# Nanobody mutations against the HSP20 family chaperone IbpA

The target is the HSP20 family molecular chaperone IbpA from Anaerolineae.

Target sequence: MDEFEKREQSRGTIKVTAQIVNLKLRYTPHAWHPATDLFETADEYLIKVEIAGLNEEDITVCIEGNSVLVSGERPLVNPDGAFHRLEIPYGEFNTMVDVPNDIDHKNIQAIYKNGFLEIRLPKILPVNIKVK

Starting nanobody, numbered sequentially rather than by an antibody scheme: QVQLVESGGGLVQPGGSLRLSCAASGFTISNRLMGWYRQAPGKQRELVARFFNGGALGYADSVKGRFTISGDNAKNTVYLQMNSLKPEDTAVYYCNAPPMYRLGGPNEPGYWGQGTQVTVSS

Here is the predicted structure of the unmutated complex.
Amino acid sequence: MDEFEKREQSRGTIKVTAQIVNLKLRYTPHAWHPATDLFETADEYLIKVEIAGLNEEDITVCIEGNSVLVSGERPLVNPDGAFHRLEIPYGEFNTMVDVPNDIDHKNIQAIYKNGFLEIRLPKILPVNIKVK
Amino acid sequence: QVQLVESGGGLVQPGGSLRLSCAASGFTISNRLMGWYRQAPGKQRELVARFFNGGALGYADSVKGRFTISGDNAKNTVYLQMNSLKPEDTAVYYCNAPPMYRLGGPNEPGYWGQGTQVTVSS
Repeated sequence: MDEFEKREQSRGTIKVTAQIVNLKLRYTPHAWHPATDLFETADEYLIKVEIAGLNEEDITVCIEGNSVLVSGERPLVNPDGAFHRLEIPYGEFNTMVDVPNDIDHKNIQAIYKNGFLEIRLPKILPVNIKVK
Repeated sequence: QVQLVESGGGLVQPGGSLRLSCAASGFTISNRLMGWYRQAPGKQRELVARFFNGGALGYADSVKGRFTISGDNAKNTVYLQMNSLKPEDTAVYYCNAPPMYRLGGPNEPGYWGQGTQVTVSS
């Protein structure tokens, strides 16, 4: 620590560049992953995502086959002051959930309320395939 | 007008490499789930790789360690670097932007490209 930092001061260009690159990699490639539940009833799957502090317009849901991607960004507002503890994740987030069975893409519903996103995914298989 | 245009396919020997490109127009790839799919003759279309916001989200087990998905927001283009190609990688490769649903806002439909042929033969 001490010797390395002293050399950085004497040969700053190379050492500073390496630190800047490492910092960019840590901030740029990281998306945080909100806590996510997958719950199943006879007629539907329910995905519940814990993502407080957003507007509905900040949340995107992409659905591909049986995969559901929830994504967005929770901006960090930099207050005038100093953090003594900084544990809340900010920036870009995503979570992806694979449901076990085919879902009815036409009847998917999503509600964001009280810091939770709930996505209801009606099943196809239990009703249509067994009757046929 | 939304378009996804794939390019970079062709004939290559086993063990060779190809880089596929998917140029998007009519929307931006930023904050949009993008993917590469492939369909071999007589088989169902299968997912190869997913890309979101500067990073890969996942790969099919059959291509892990050999294929790399990446993107260039300035060119509005997604890439698939395919290394160590095998005859079983022979397929038409499709670029896809799955449907996007926004709470309280307009939804966007899914889009498919026309595909590019990749043939790996000895």

All structures and binding outcomes here are computed predictions, and none comes from an assay.

Trial 1. Pro98Ala changes CDR3 of the starting binder, which has no reliable pose on the target and so no assignable contacts. The variant shows a gain in predicted affinity and is carried forward. The binder now settles into a pose, with Ala98 against target Glu64. Removing the proline ring probably lets the base of the loop take a more suitable shape.

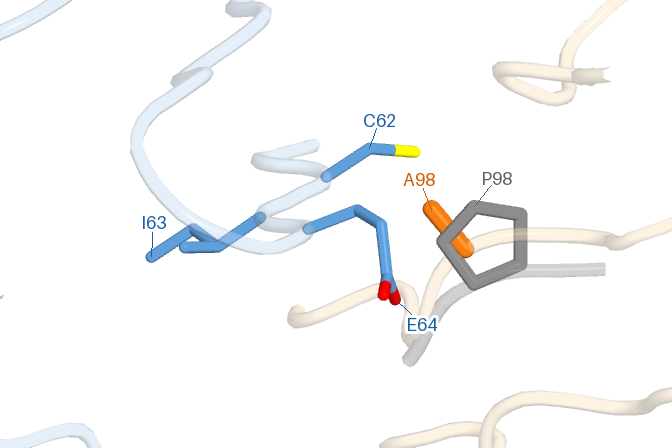
Pro98Ala near target Cys62, Ile63 and Glu64, with the old side chain gray, the new one orange and target residues blue. The close-ups each come from a single predicted structure, whose polar contacts are dashed; the text counts only contacts that most of the models share.

Trial 2. Pro99Phe replaces the next CDR3 proline, whose backbone hydrogen-bonds to that of target Ile63. With this mutation, predicted binding improves, and it is kept. Phe99 retains the bond and also packs against Ile63. Binder Tyr101 moves from target Ile63 to Ile108 and Ala110, binder Leu57 reaches target Leu69, and binder Arg50 stops packing against target Ser67. The gain could reflect the added ring or the release of another backbone constraint.

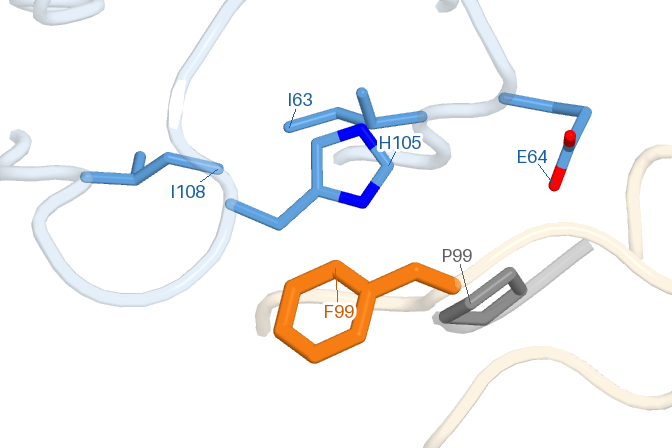
Pro99Phe with target Ile63, Glu64, His105 and Ile108.

Trial 3. Arg50Trp, Ala98Ile and Leu103Arg come together. In CDR2, Arg50 hydrogen-bonds to target Ser67, rests on Met96 and forms a salt bridge with Asp98. In CDR3, Ala98 grazes target residues Cys62 to Glu64, while Leu103 lies against target Glu56, Ile59, Ala110 and Leu117. The variant's predicted affinity is far lower than that of the best design so far, and it is dropped. No reliable pose remains. Lost polar bonds, crowding or a charge on a mostly nonpolar patch could each be responsible.

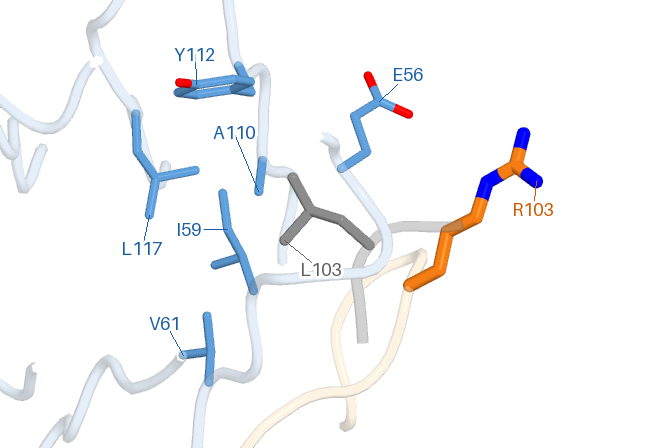
Leu103Arg, overlaid on the earlier design's pose, with target Glu56, Ile59, Ala110 and Leu117.

Trial 4. Phe52Tyr adds a hydroxyl to a CDR2 ring that touches target Leu69, Ser71 and Asn94. The variant is predicted to be about as effective a binder as the best design so far, and it is not kept. Tyr52 still touches Leu69 and Ser71 and hydrogen-bonds to the latter, but leaves Asn94. The new bond may only repay the cost of taking the hydroxyl out of water.

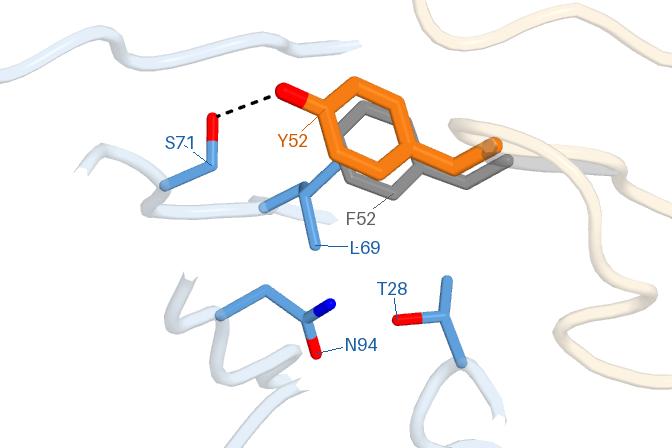
Phe52Tyr with target Leu69, Ser71 and Asn94.

Trial 5. Phe52Glu, Phe99Met and Arg102Leu are combined. Phe52 lies on target Leu69, Ser71 and Asn94, Phe99 holds target Ile63, and Arg102 in CDR3 has no lasting contact. When the three are tried, modelled binding drops sharply, and none is kept. The binder loses its defined placement. A carboxylate beside nonpolar target Leu69 is a plausible cause, but the mutations cannot be judged separately here.

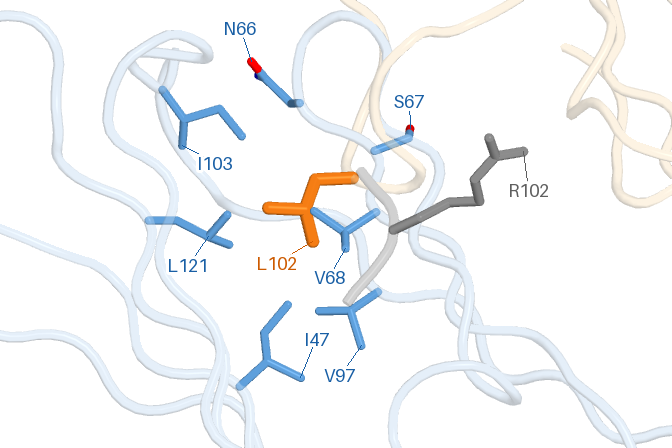
Arg102Leu, overlaid on the earlier design's pose, with target residues including Asn66, Ser67, Val68 and Val97.

Trial 6. Leu33Ile alters a CDR1 residue that sits against target Cys62 and Leu69. The mutation is expected to weaken the complex greatly, so Leu33 stays. The variant has no dependable pose. The two side chains match in size and are both nonpolar, which points to shape: isoleucine branches next to the backbone and may fit poorly against these target strands.

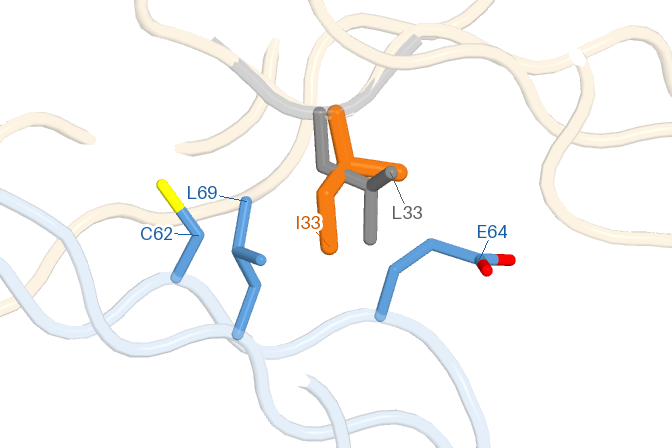
Leu33Ile with target Cys62, Glu64 and Leu69.

Trial 7. Arg50Leu replaces the CDR2 arginine that bonds to target Ser67 and Asp98 and leans on Met96. The variant shows a large loss in computed affinity and is set aside. Leu50 still touches target Met96 but can make neither polar bond, and binder Leu57 loses its own contact with that methionine. Nonpolar contact alone appears insufficient at position 50.

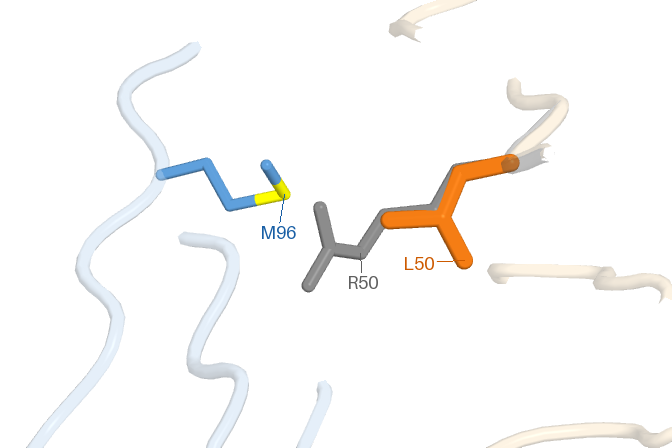
Arg50Leu beside target Met96, with the old binder overlaid on the new pose.

Trial 8. Leu57Arg changes a CDR2 residue lying across target Leu69 and Met96. Here predicted binding suffers, and Leu57 is retained. Arg57 finds no stable partner, the pose shifts, and binder Tyr101 comes off target Ile108. A charged side chain is probably a poor cover for this hydrophobic patch.

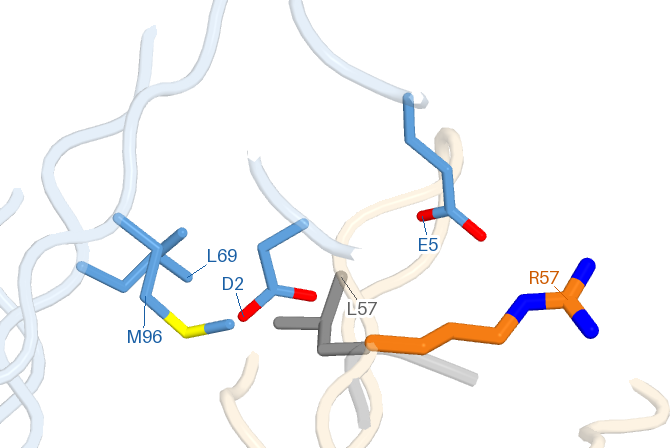
Leu57Arg with target Asp2, Glu5, Leu69 and Met96.

Trial 9. Phe99Arg replaces the residue that meets target Ile63 through both ring and backbone. The variant's computed affinity seems about the same as that of the best design so far, which keeps Phe99. Arg99 preserves only the backbone bond, while binder Tyr101 packs against target Ile63 in place of Val61 and Ala110. The ring looks dispensable, perhaps because the tyrosine compensates.

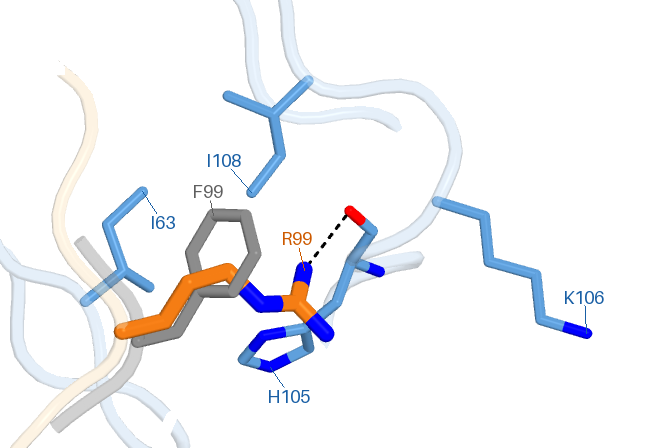
Phe99Arg with target Ile63, His105, Lys106 and Ile108.

Trial 10. Phe99Val puts a small, branched side chain in place of the same ring on target Ile63. The variant is modelled as a roughly equal binder and is not adopted. The backbone bond persists, binder Tyr101 rearranges as in trial 9, and binder Leu57 leaves target Leu69. Since three very different residues serve alike, the gain in trial 2 probably owes more to losing proline than to adding phenylalanine.

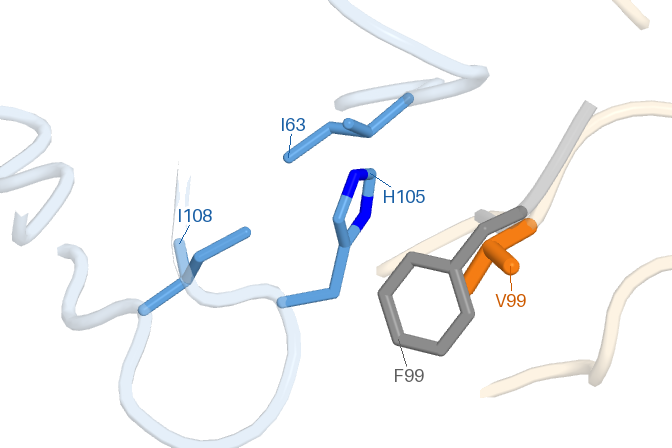
Phe99Val with target Ile63, His105 and Ile108.

Trial 11. Phe52Ile removes the CDR2 ring from target Leu69, Ser71 and Asn94. Binding holds roughly steady, as modelled, and Phe52 stays. Ile52 only brushes Leu69 and Ser71, and binder Arg50 loses its salt bridge to target Asp98. Neither close packing at position 52 nor that bridge seems essential, so the cost of Arg50Leu may lie more in the lost bond to target Ser67 or the disturbed packing nearby.

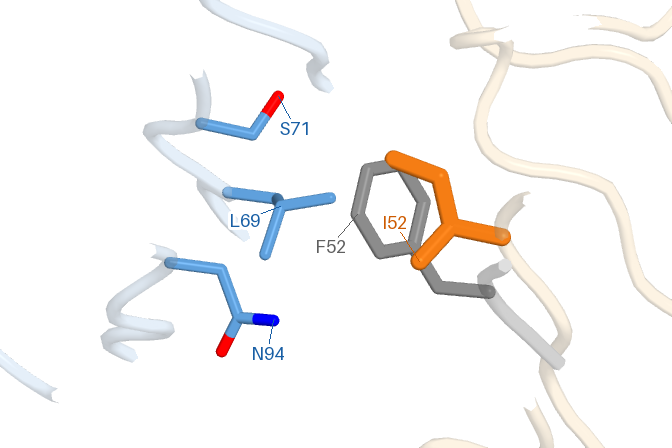
Phe52Ile with target Leu69, Ser71 and Asn94.

Trial 12. Leu33Pro changes the CDR1 leucine that rests on target Cys62 and Leu69. It is expected to weaken the complex severely and is discarded. Pro33 touches both residues, but binder Arg50 loses its bridge to target Asp98 and binder Leu57 leaves target Leu69. Each loss is tolerated in another trial, so the contacts do not readily explain the result. Like isoleucine, proline may impose an unsuitable shape near the backbone.

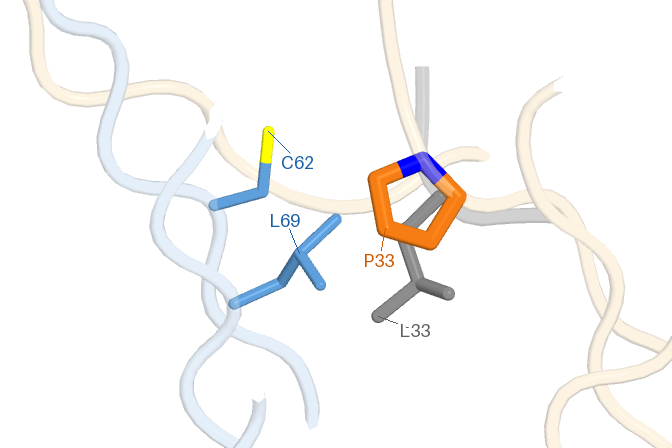
Leu33Pro with target Cys62 and Leu69.

Trial 13. Tyr101Asp alters a CDR3 residue that pairs its backbone with target Val61 and packs against Val61, Ile108 and Ala110. The variant shows a large loss in predicted affinity, and Tyr101 stays. No trustworthy pose emerges. Aspartate could in principle make the same backbone bond, so the likely problem is a short, charged side chain on a nonpolar surface that the ring otherwise covers.

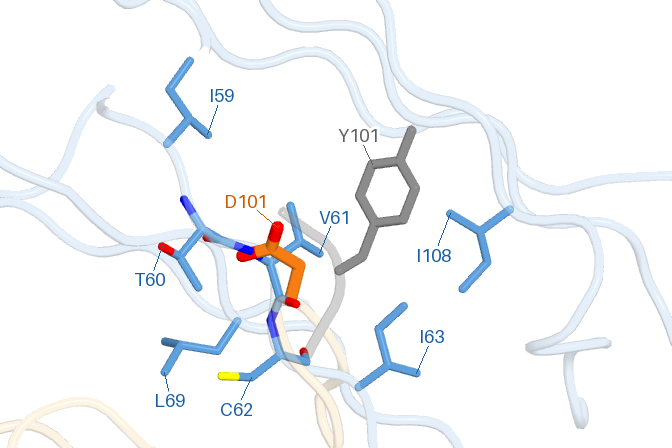
Tyr101Asp, overlaid on the earlier design's pose, with target residues including Val61, Ile63 and Ile108.

Trial 14. Arg102Pro, Asn107Ser and Pro109Asp change CDR3 residues that have no persistent contact with the target. Predicted binding improves, and all three are carried forward. Pro102 lightly touches target Ile59 and Thr60, while the other two still have no steady partner. Binder Leu103 gains a backbone hydrogen bond with target Ile59 but leaves Leu117, and binder Tyr101 stops packing against target Val61. Proline may hold the loop in a shape that extends the backbone pairing, though no variant isolates its contribution.

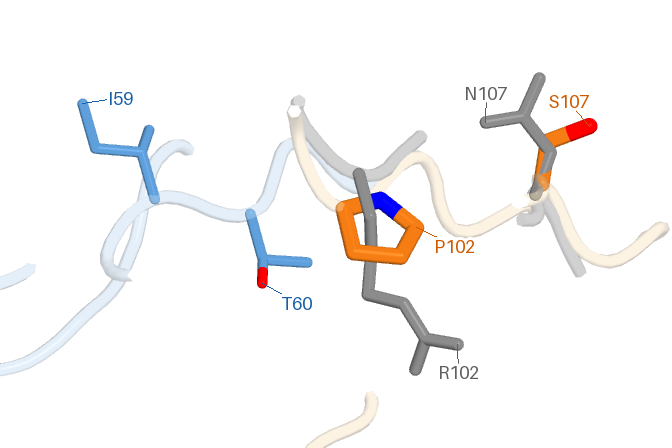
Arg102Pro and Asn107Ser with target Ile59 and Thr60.

Trial 15. Glu108Ser removes a CDR3 charge that has no steady partner on the target. Predicted affinity is about the same as that of the best design so far, and the mutation is not kept. Ser108 makes no lasting contact either, which probably explains the lack of effect.

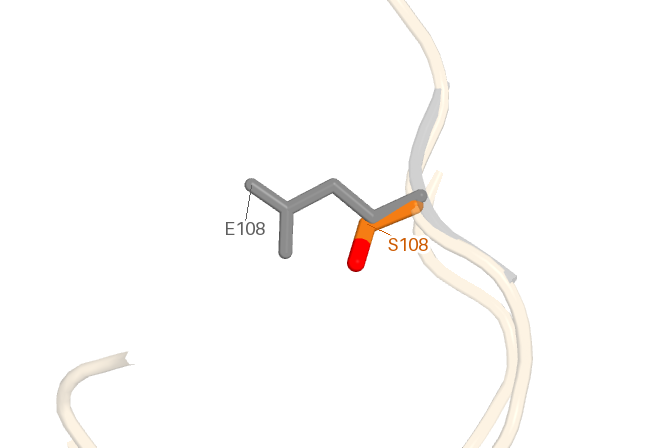
Glu108Ser, with no target residue close enough to be drawn.

The overall best design comes from trial 14 and carries Pro98Ala, Pro99Phe, Arg102Pro, Asn107Ser and Pro109Asp. It is predicted to bind far better than the start, with moderate confidence in the modelled interface.

Final sequence: QVQLVESGGGLVQPGGSLRLSCAASGFTISNRLMGWYRQAPGKQRELVARFFNGGALGYADSVKGRFTISGDNAKNTVYLQMNSLKPEDTAVYYCNAAFMYPLGGPSEDGYWGQGTQVTVSS

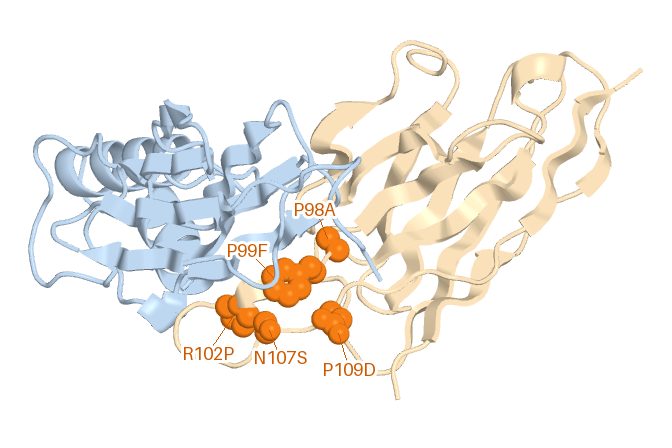
The final complex, with the target pale blue, the binder pale orange and side chains that differ from the start as orange spheres.

Against this target, the predictions favor a CDR3 that runs along the strand from Ile59 to Ile63, with binder positions 99, 101 and 103 bonding to the backbones of target Ile63, Val61 and Ile59. Position 99 accepts phenylalanine, arginine or valine. Tyrosine at 101 suits target Ile108 and Ala110, and leucine at 103 covers target Ile59 and Ala110. Proline is disfavored at 98 and 99, yet belongs to a favorable combination at 102.

On the neighboring surface, the predictions favor binder Leu33 against target Cys62 and Leu69, binder Leu57 over target Leu69 and Met96, and binder Arg50 hydrogen-bonded to target Ser67. Position 52 takes phenylalanine, tyrosine or isoleucine about equally. The binder changes to avoid are isoleucine or proline at 33, a nonpolar replacement at 50, and charged residues facing hydrophobic patches, such as arginine at 57 or aspartate at 101.